A protein surface that mixes aromatic and aliphatic side chains with charged ones poses a chemical problem: a binder must cover the greasy parts while making up for the water it strips from the polar ones. The largely helical site considered here, on an LprI family lysozyme inhibitor from Priestia megaterium, is such a surface. All structures and binding outcomes below come from computation, not measurement.

The target sequence, possibly a single domain of the protein: MDTQTKASEVQPVNDQIDGDRRQASGANYQMWDKVLNDIYGELKNQLPASEMNDLKIKQRQWIKDRDAASQKELKEAGGGTLAYAEEARILHEMTRERCYELVTYYMK

The starting design, an 84-residue minibinder: MKKFFKKLDVRIRLILIMARIVLKEIKSSGGDKKAYKRFKKKFRKLKRKVASDDGDFSFKDLLKEAKEILKEAAELLKKVRRRP

Co-folded model of the target and the binder:
Amino acid sequence: MDTQTKASEVQPVNDQIDGDRRQASGANYQMWDKVLNDIYGELKNQLPASEMNDLKIKQRQWIKDRDAASQKELKEAGGGTLAYAEEARILHEMTRERCYELVTYYMK
Amino acid sequence: MKKFFKKLDVRIRLILIMARIVLKEIKSSGGDKKAYKRFKKKFRKLKRKVASDDGDFSFKDLLKEAKEILKEAAELLKKVRRRP
Repeated sequence: MDTQTKASEVQPVNDQIDGDRRQASGANYQMWDKVLNDIYGELKNQLPASEMNDLKIKQRQWIKDRDAASQKELKEAGGGTLAYAEEARILHEMTRERCYELVTYYMK
Repeated sequence: MKKFFKKLDVRIRLILIMARIVLKEIKSSGGDKKAYKRFKKKFRKLKRKVASDDGDFSFKDLLKEAKEILKEAAELLKKVRRRP
């Protein structure tokens, strides 16, 4: 048996909790990303061209902002399991909020 | 009259999908069980209204109710995330 159990036991438990959080957030992000794409596609079918062009520009910028925010979180946490869990959380939460915003503001 | 199953308006369908995902997130949070049950009850009631197609519920009324349910769910999730 390896004698590193004291630190390893604490490390694997914390890593498992953060890994579980990452996996859950990642799954939620994927579901919301699919919903976001479906919302956007439906708005493309329903909105007047000028409003849709404006949305297209805003959505491109929003994607950049989301990716930048998640990457900033990843870099500031210094890597590791905690950093990836926080990155996934940001992607999940921002994408869910954007779905809410698009439905609230544009679906009439 | 209801022999033909009318295609559900995509906007309502998307909101129902969103509500289902949020329901799972609230359940997984291990948070307020009363809020979970209340949201689930509202969600089931909305689904029954959508499925009834008896003419008592206009599209605009259903969309408004769906948006309000989603707004409530979003607020509940914000409260869960702010707990220590």

The binder meets the target through its first and third helices. Each variant edits the binder and is compared with the parent sequence, the best design so far.

## Positions 3, 10, 63 and 81

What follows from glutamate in place of Lys3, arginine in place of Val10, phenylalanine in place of Leu63 and glutamate in place of Arg81?

The modelled interface is about as good as before, and the parent sequence stays. Arg10 adds a salt bridge to target Glu42, Phe63 shifts from target Lys108 to Val103, and binder Lys67 loses target Met107. Position 3 has no lasting contact. Arg81 pairs with target Glu93 but lies near the positive Arg96; glutamate reverses this, trading one repulsion for another.

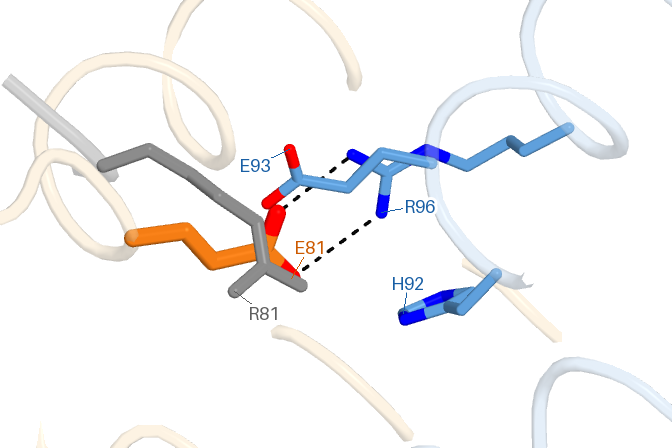
Glutamate in place of Arg81 near target His92, Glu93 and Arg96, with the old side chain gray, the new one orange and target residues blue. Dashes in these pictures mark polar contacts in a single prediction; the text counts only contacts that most of the models share.

## Positions 21 and 70

How does the binder fare with glutamine in place of Ile21 and glutamate in place of Leu70?

The modelled interface deteriorates sharply, and no reliable pose emerges. In the parent, Ile21 rests on target Met31 and Trp32, while Leu70 grazes target Tyr100. Both edits put polar groups beside hydrophobic surface, a plausible cost, though either could be responsible.

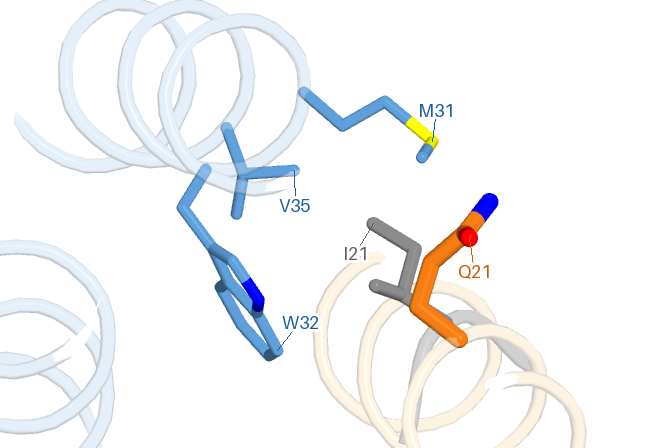
Glutamine in place of Ile21, overlaid on the parent's pose beside target Met31, Trp32 and Val35.

## Positions 22 and 63

What happens with isoleucine in place of Val22 and glutamine in place of Leu63?

This pair is expected to reduce affinity greatly, and the binder's placement becomes uncertain. Val22 lies against target Trp32, where an extra carbon might crowd the ring. Alternatively, glutamine may be a poor substitute for Leu63's nonpolar contact with target Lys108.

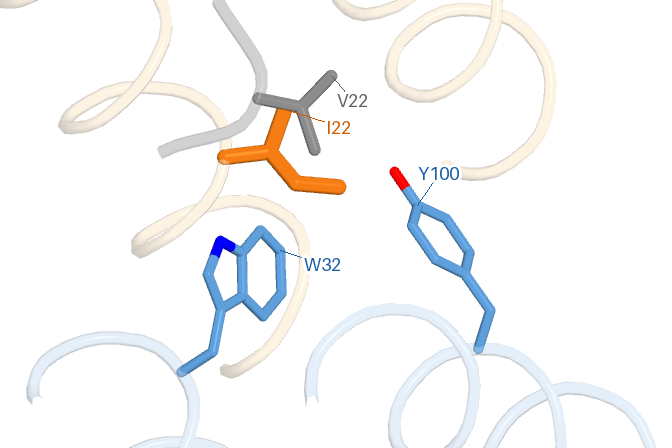
Isoleucine in place of Val22, with target Trp32 and Tyr100.

## Position 25

What is the effect of aspartate in place of Glu25?

The modelled interface deteriorates. Glu25 hydrogen-bonds to target Trp32 and His92 and forms a salt bridge with Arg96, whereas aspartate only brushes them. The charge is the same, so the shorter reach is the likely problem.

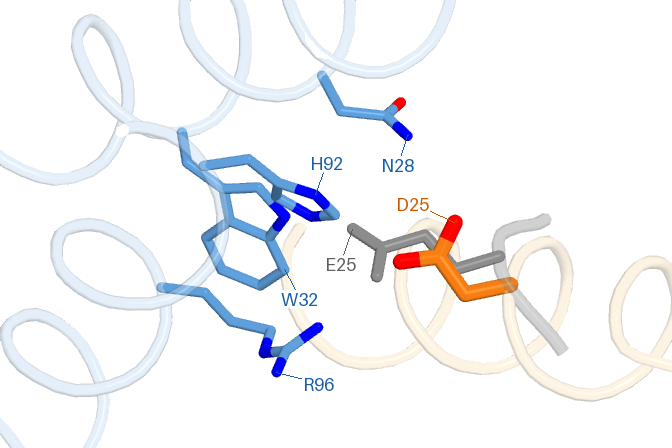
Aspartate in place of Glu25, with target Asn28, Trp32, His92 and Arg96.

## Position 22

What does alanine in place of Val22 do?

It is expected to enhance affinity, and this variant becomes the parent sequence. Alanine gives up most of valine's contact with target Trp32, but binder Ile15 now reaches target Met107, and binder Met18 reaches target Ile39. The smaller side chain probably lets the first helix settle more snugly.

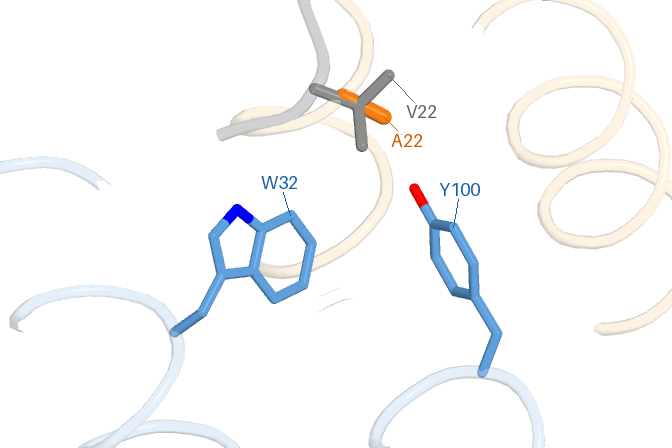
Alanine in place of Val22, with target Trp32 and Tyr100.

## Positions 14 and 62

What comes of isoleucine in place of both Leu14 and Leu62?

The modelled interface holds level, so neither edit is kept. Ile14 covers target Asp38 and Ile39 as leucine does, and position 62 makes no steady contact. A new hydrogen bond from binder Arg11 to target Gln46 brings no clear benefit.

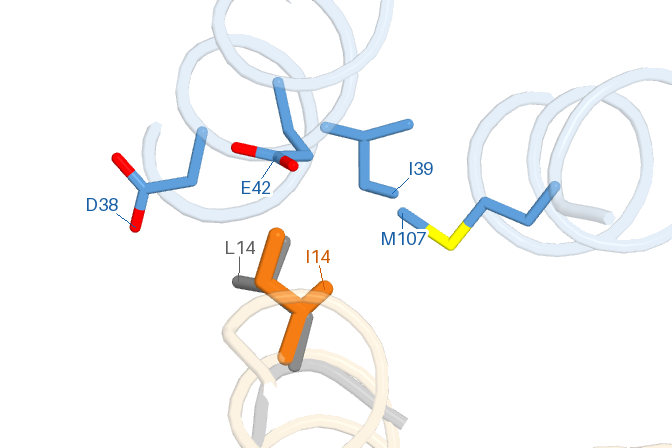
Isoleucine in place of Leu14, with target Asp38, Ile39, Glu42 and Met107.

## Position 18

How does arginine in place of Met18 affect the complex?

The modelled interface deteriorates greatly. Met18 nestles among target Trp32, Val35, Ile39, Cys99, Tyr100 and Val103. With arginine the binder adopts a different pose, in which this residue lies against target Met31 and Trp32. The hydrophobic cluster probably cannot accommodate a buried charge.

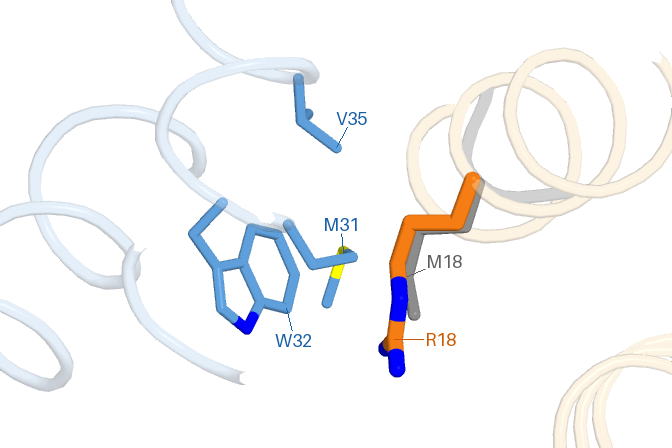
Arginine in place of Met18 near target Met31, Trp32 and Val35, with the parent overlaid on the variant's pose.

## Positions 25 and 77

What results from glutamine in place of Glu25 and phenylalanine in place of Leu77?

Together they are expected to reduce affinity. Gln25 keeps the hydrogen bonds to target Trp32 and His92 and adds Asn28, but cannot form the salt bridge with Arg96. Phe77 extends from target Arg96 to Tyr100, while binder Ile15 and Lys67 lose packing. The missing charge is a reasonable suspect, although the ring may contribute.

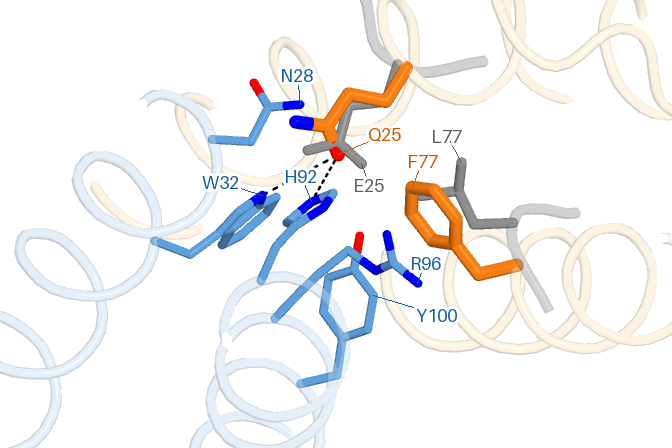
Glutamine in place of Glu25 and phenylalanine in place of Leu77, with target Asn28, Trp32, His92, Arg96 and Tyr100.

## Positions 11, 22, 70 and 77

What about lysine in place of Arg11, methionine in place of Ala22, histidine in place of Leu70 and isoleucine in place of Leu77?

A large loss of affinity is predicted, with no dependable pose. The parent's Arg11 lies along target Gln46 and Met107 and hydrogen-bonds to the Lys108 backbone, which lysine may not reproduce. Methionine adds bulk beside target Trp32, where trimming helps. The third-helix edits could also disturb contacts around target Tyr100 and Arg96, so the cause is unresolved.

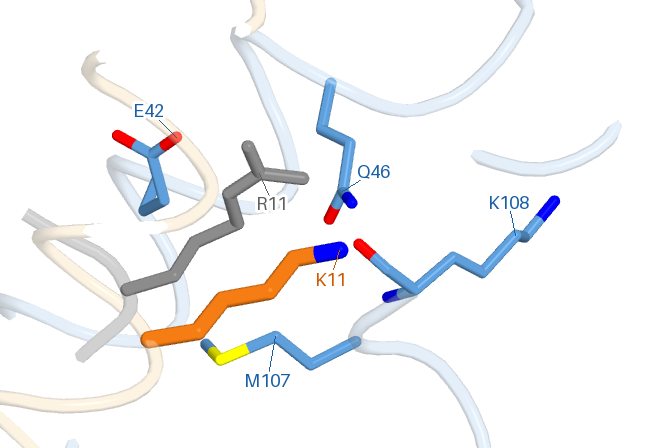
Lysine in place of Arg11, overlaid on the parent's pose beside target Glu42, Gln46, Met107 and Lys108.

## Positions 67 and 77

How does a variant with threonine in place of Lys67 and glutamate in place of Leu77 compare?

Its modelled interface deteriorates. Lys67 stretches across target Val103 and Thr104 to hydrogen-bond with the Met107 backbone, while threonine only skims Thr104. Glu77 keeps contact with target Arg96 and adds a salt bridge, apparently too little to compensate.

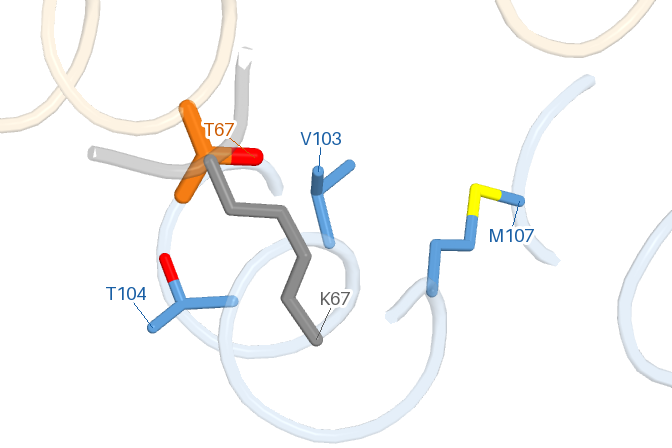
Threonine in place of Lys67, with target Val103, Thr104 and Met107.

## Positions 67 and 77 again

And with serine in place of Lys67 and lysine in place of Leu77?

Here the edits are expected to reduce affinity severely. Ser67 has no steady hold on the target, and Lys77 leaves target Arg96, perhaps repelled by its charge. Binder Ile15 and Met18 also lose the contacts they gained with Ala22. Both variants at position 67 suggest that length matters there, though neither isolates it.

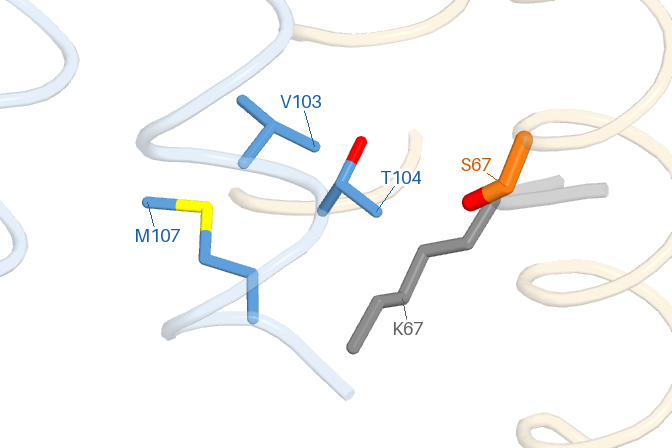
Serine in place of Lys67, with target Val103, Thr104 and Met107.

## Position 21

What does leucine in place of Ile21 do?

Predicted affinity is essentially unchanged, and the parent sequence stands. Both isomers lie against target Met31 and Trp32, which suggests that this patch accepts either branching pattern.

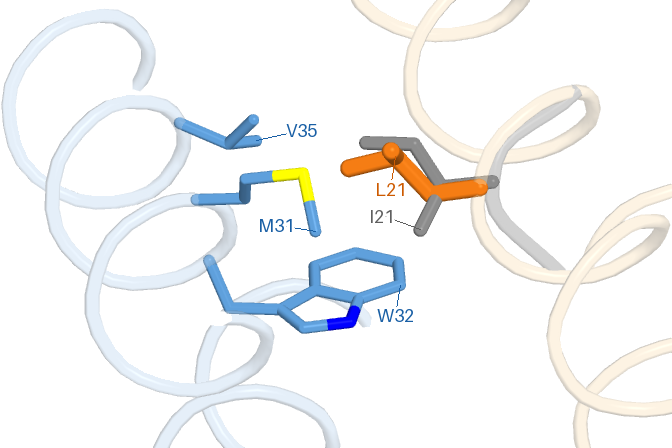
Leucine in place of Ile21, with target Met31, Trp32 and Val35.

## Positions 7, 8, 21 and 60

What if leucine in place of Ile21 comes with histidine in place of Lys7, alanine in place of Leu8 and glutamine in place of Lys60?

The modelled interface improves, and all four edits pass into the parent sequence. Leu21 keeps the same partners, loop positions 7 and 8 have no steady contact, and Gln60 just grazes target Lys108. Binder Arg11 gains a hydrogen bond to target Gln46, but that bond has appeared before without benefit. Since Leu21 alone is neutral, the other edits seem to matter, in ways the contacts do not explain.

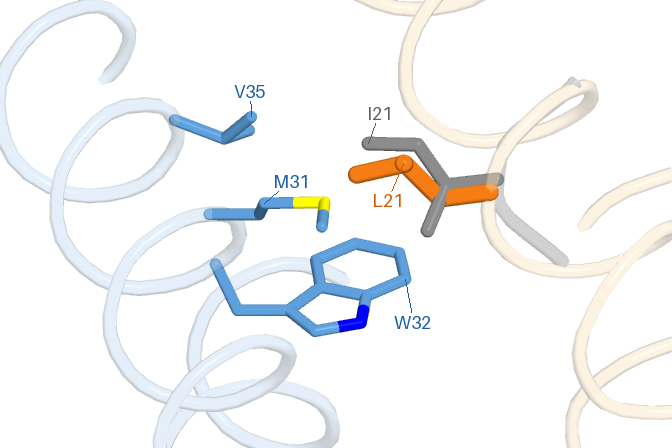
Leucine in place of Ile21 in this variant, beside target Met31, Trp32 and Val35.

## Positions 15, 25, 63 and 81

What follows from leucine in place of Ile15, serine in place of Glu25, phenylalanine in place of Leu63 and histidine in place of Arg81?

The combination is expected to reduce affinity. Ser25 loses glutamate's links to target Trp32, His92 and Arg96, and Leu15 keeps target Val103 but drops Met107. Phe63 retains leucine's partners, while His81 exchanges the salt bridge to target Glu93 for a hydrogen bond. Serine is a likely contributor, given the result with aspartate alone.

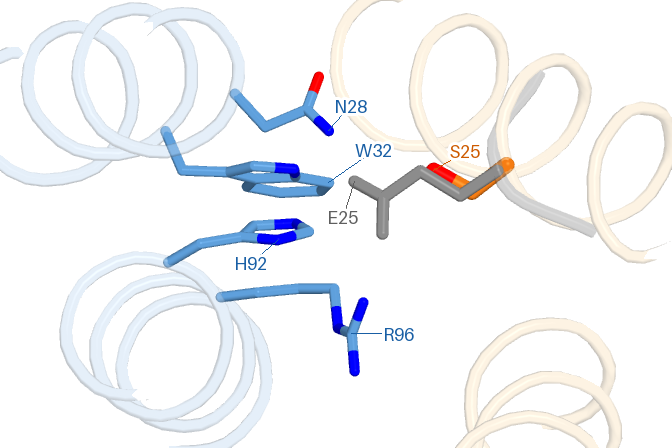
Serine in place of Glu25, with target Asn28, Trp32, His92 and Arg96.

## Position 14

What does isoleucine in place of Leu14 do on its own?

The modelled interface neither improves nor deteriorates, and leucine stays. Ile14 keeps target Asp38 and Ile39 and picks up Met107, which binder Ile15 then loses. Packing seems merely redistributed.

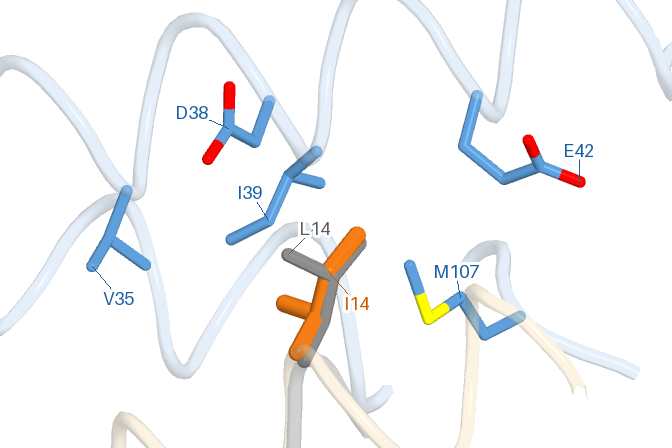
Isoleucine in place of Leu14, with target Val35, Asp38, Ile39, Glu42 and Met107.

## Position 10

What is the effect of lysine in place of Val10?

Little change in affinity is expected, and valine remains. Lysine leans on target Glu42 as valine does, without forming a salt bridge. With the earlier arginine variant, this suggests that a positive charge here offers little.

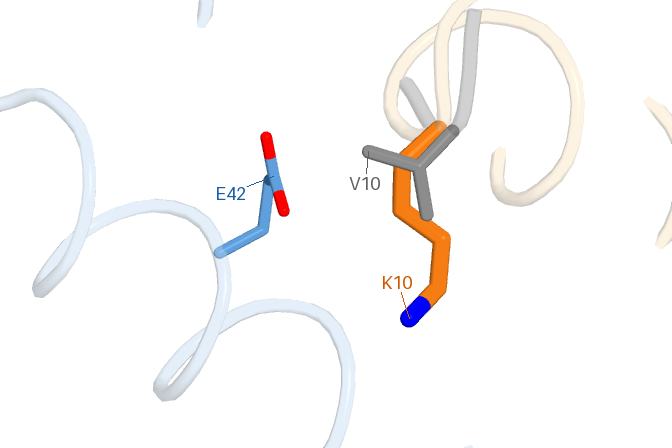
Lysine in place of Val10, with target Glu42.

## Positions 19 and 74

How does the binder fare with isoleucine in place of Ala19 and histidine in place of Ala74?

The modelled interface improves, and both edits join the parent sequence. His74 keeps alanine's contact with target Tyr100 and also reaches Glu97, packing against it and forming a hydrogen bond. A polar ring plausibly suits these aromatic and acidic neighbours. Binder Leu70 also settles onto target Val103. Ile19 makes no steady target contact, but an indirect contribution remains possible.

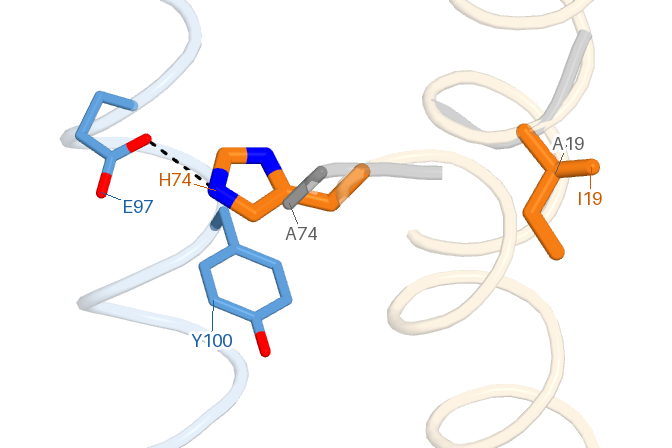
Histidine in place of Ala74 and isoleucine in place of Ala19, with target Glu97 and Tyr100.

## Position 81

What does glutamate in place of Arg81 do by itself?

It leaves the modelled interface about even, so arginine is retained. The salt bridge again moves from target Glu93 to Arg96, and the repulsion moves the opposite way. Between opposite charges, either choice appears to be a compromise.

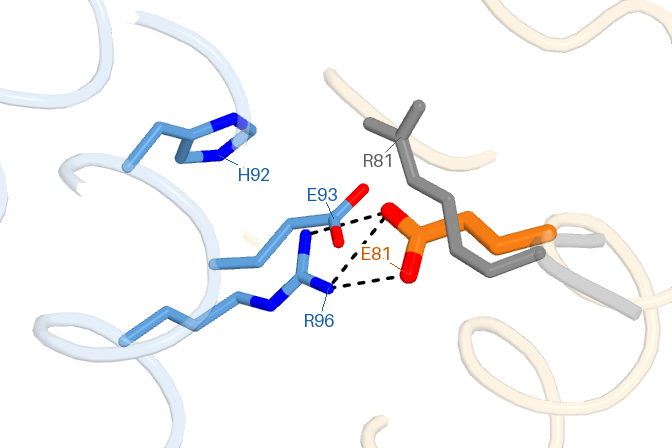
Glutamate in place of Arg81, with target His92, Glu93 and Arg96.

## Position 14 again

How does isoleucine in place of Leu14 fare in the current parent sequence?

Predicted affinity again barely moves, and the edit is not adopted. Ile14 adds target Met107 to its contacts, while binder Met18 loses target Ile39, another apparently even exchange.

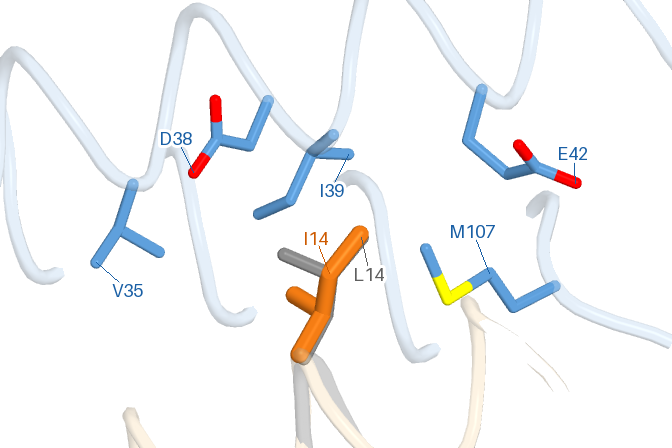
Isoleucine in place of Leu14 in the current parent, beside target Val35, Asp38, Ile39, Glu42 and Met107.

## The resulting design

The best design carries His7, Ala8, Ile19, Leu21, Ala22, Gln60 and His74. Its interface is confidently modelled and is predicted to be much better than that of the starting design.

Its sequence: MKKFFKHADVRIRLILIMIRLALKEIKSSGGDKKAYKRFKKKFRKLKRKVASDDGDFSFQDLLKEAKEILKEAHELLKKVRRRP

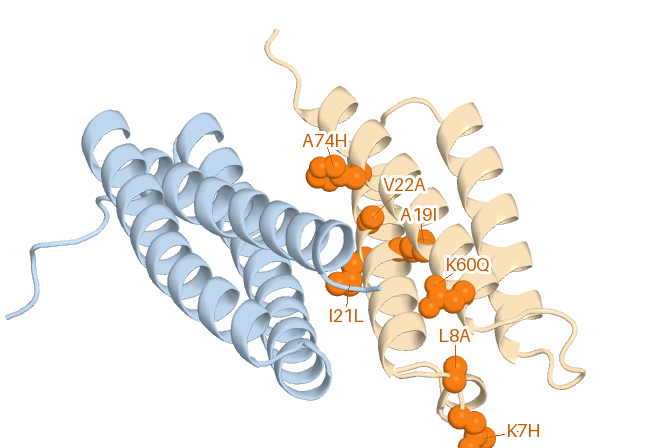
The whole complex, with the target pale blue, the binder pale orange and side chains that differ from the start as orange spheres.

## What this target asks of a binder

The predictions favor a hydrophobic center on the first helix. Met18 fills the cluster around target Trp32, Val35, Ile39 and Val103, flanked by Ile15 and by leucine or isoleucine at positions 14 and 21. Position 22 does best with a small alanine beside target Trp32.

Around that center, they favor polar side chains with enough reach: Glu25 for target Trp32, His92 and Arg96, and Arg11 and Lys67 for the target backbone at Lys108 and Met107. On the third helix, His74 meets target Glu97 and Tyr100, with leucines at positions 70 and 77 packing nearby. Positions 10 and 81 are more permissive.

The clearest things to avoid are arginine at position 18 and a shorter acid at 25. Variants with several edits also caution, less firmly, against bulk at 22, polar residues at 21 or 70, a neutral residue at 25, a short side chain at 67 and a positive charge at 77.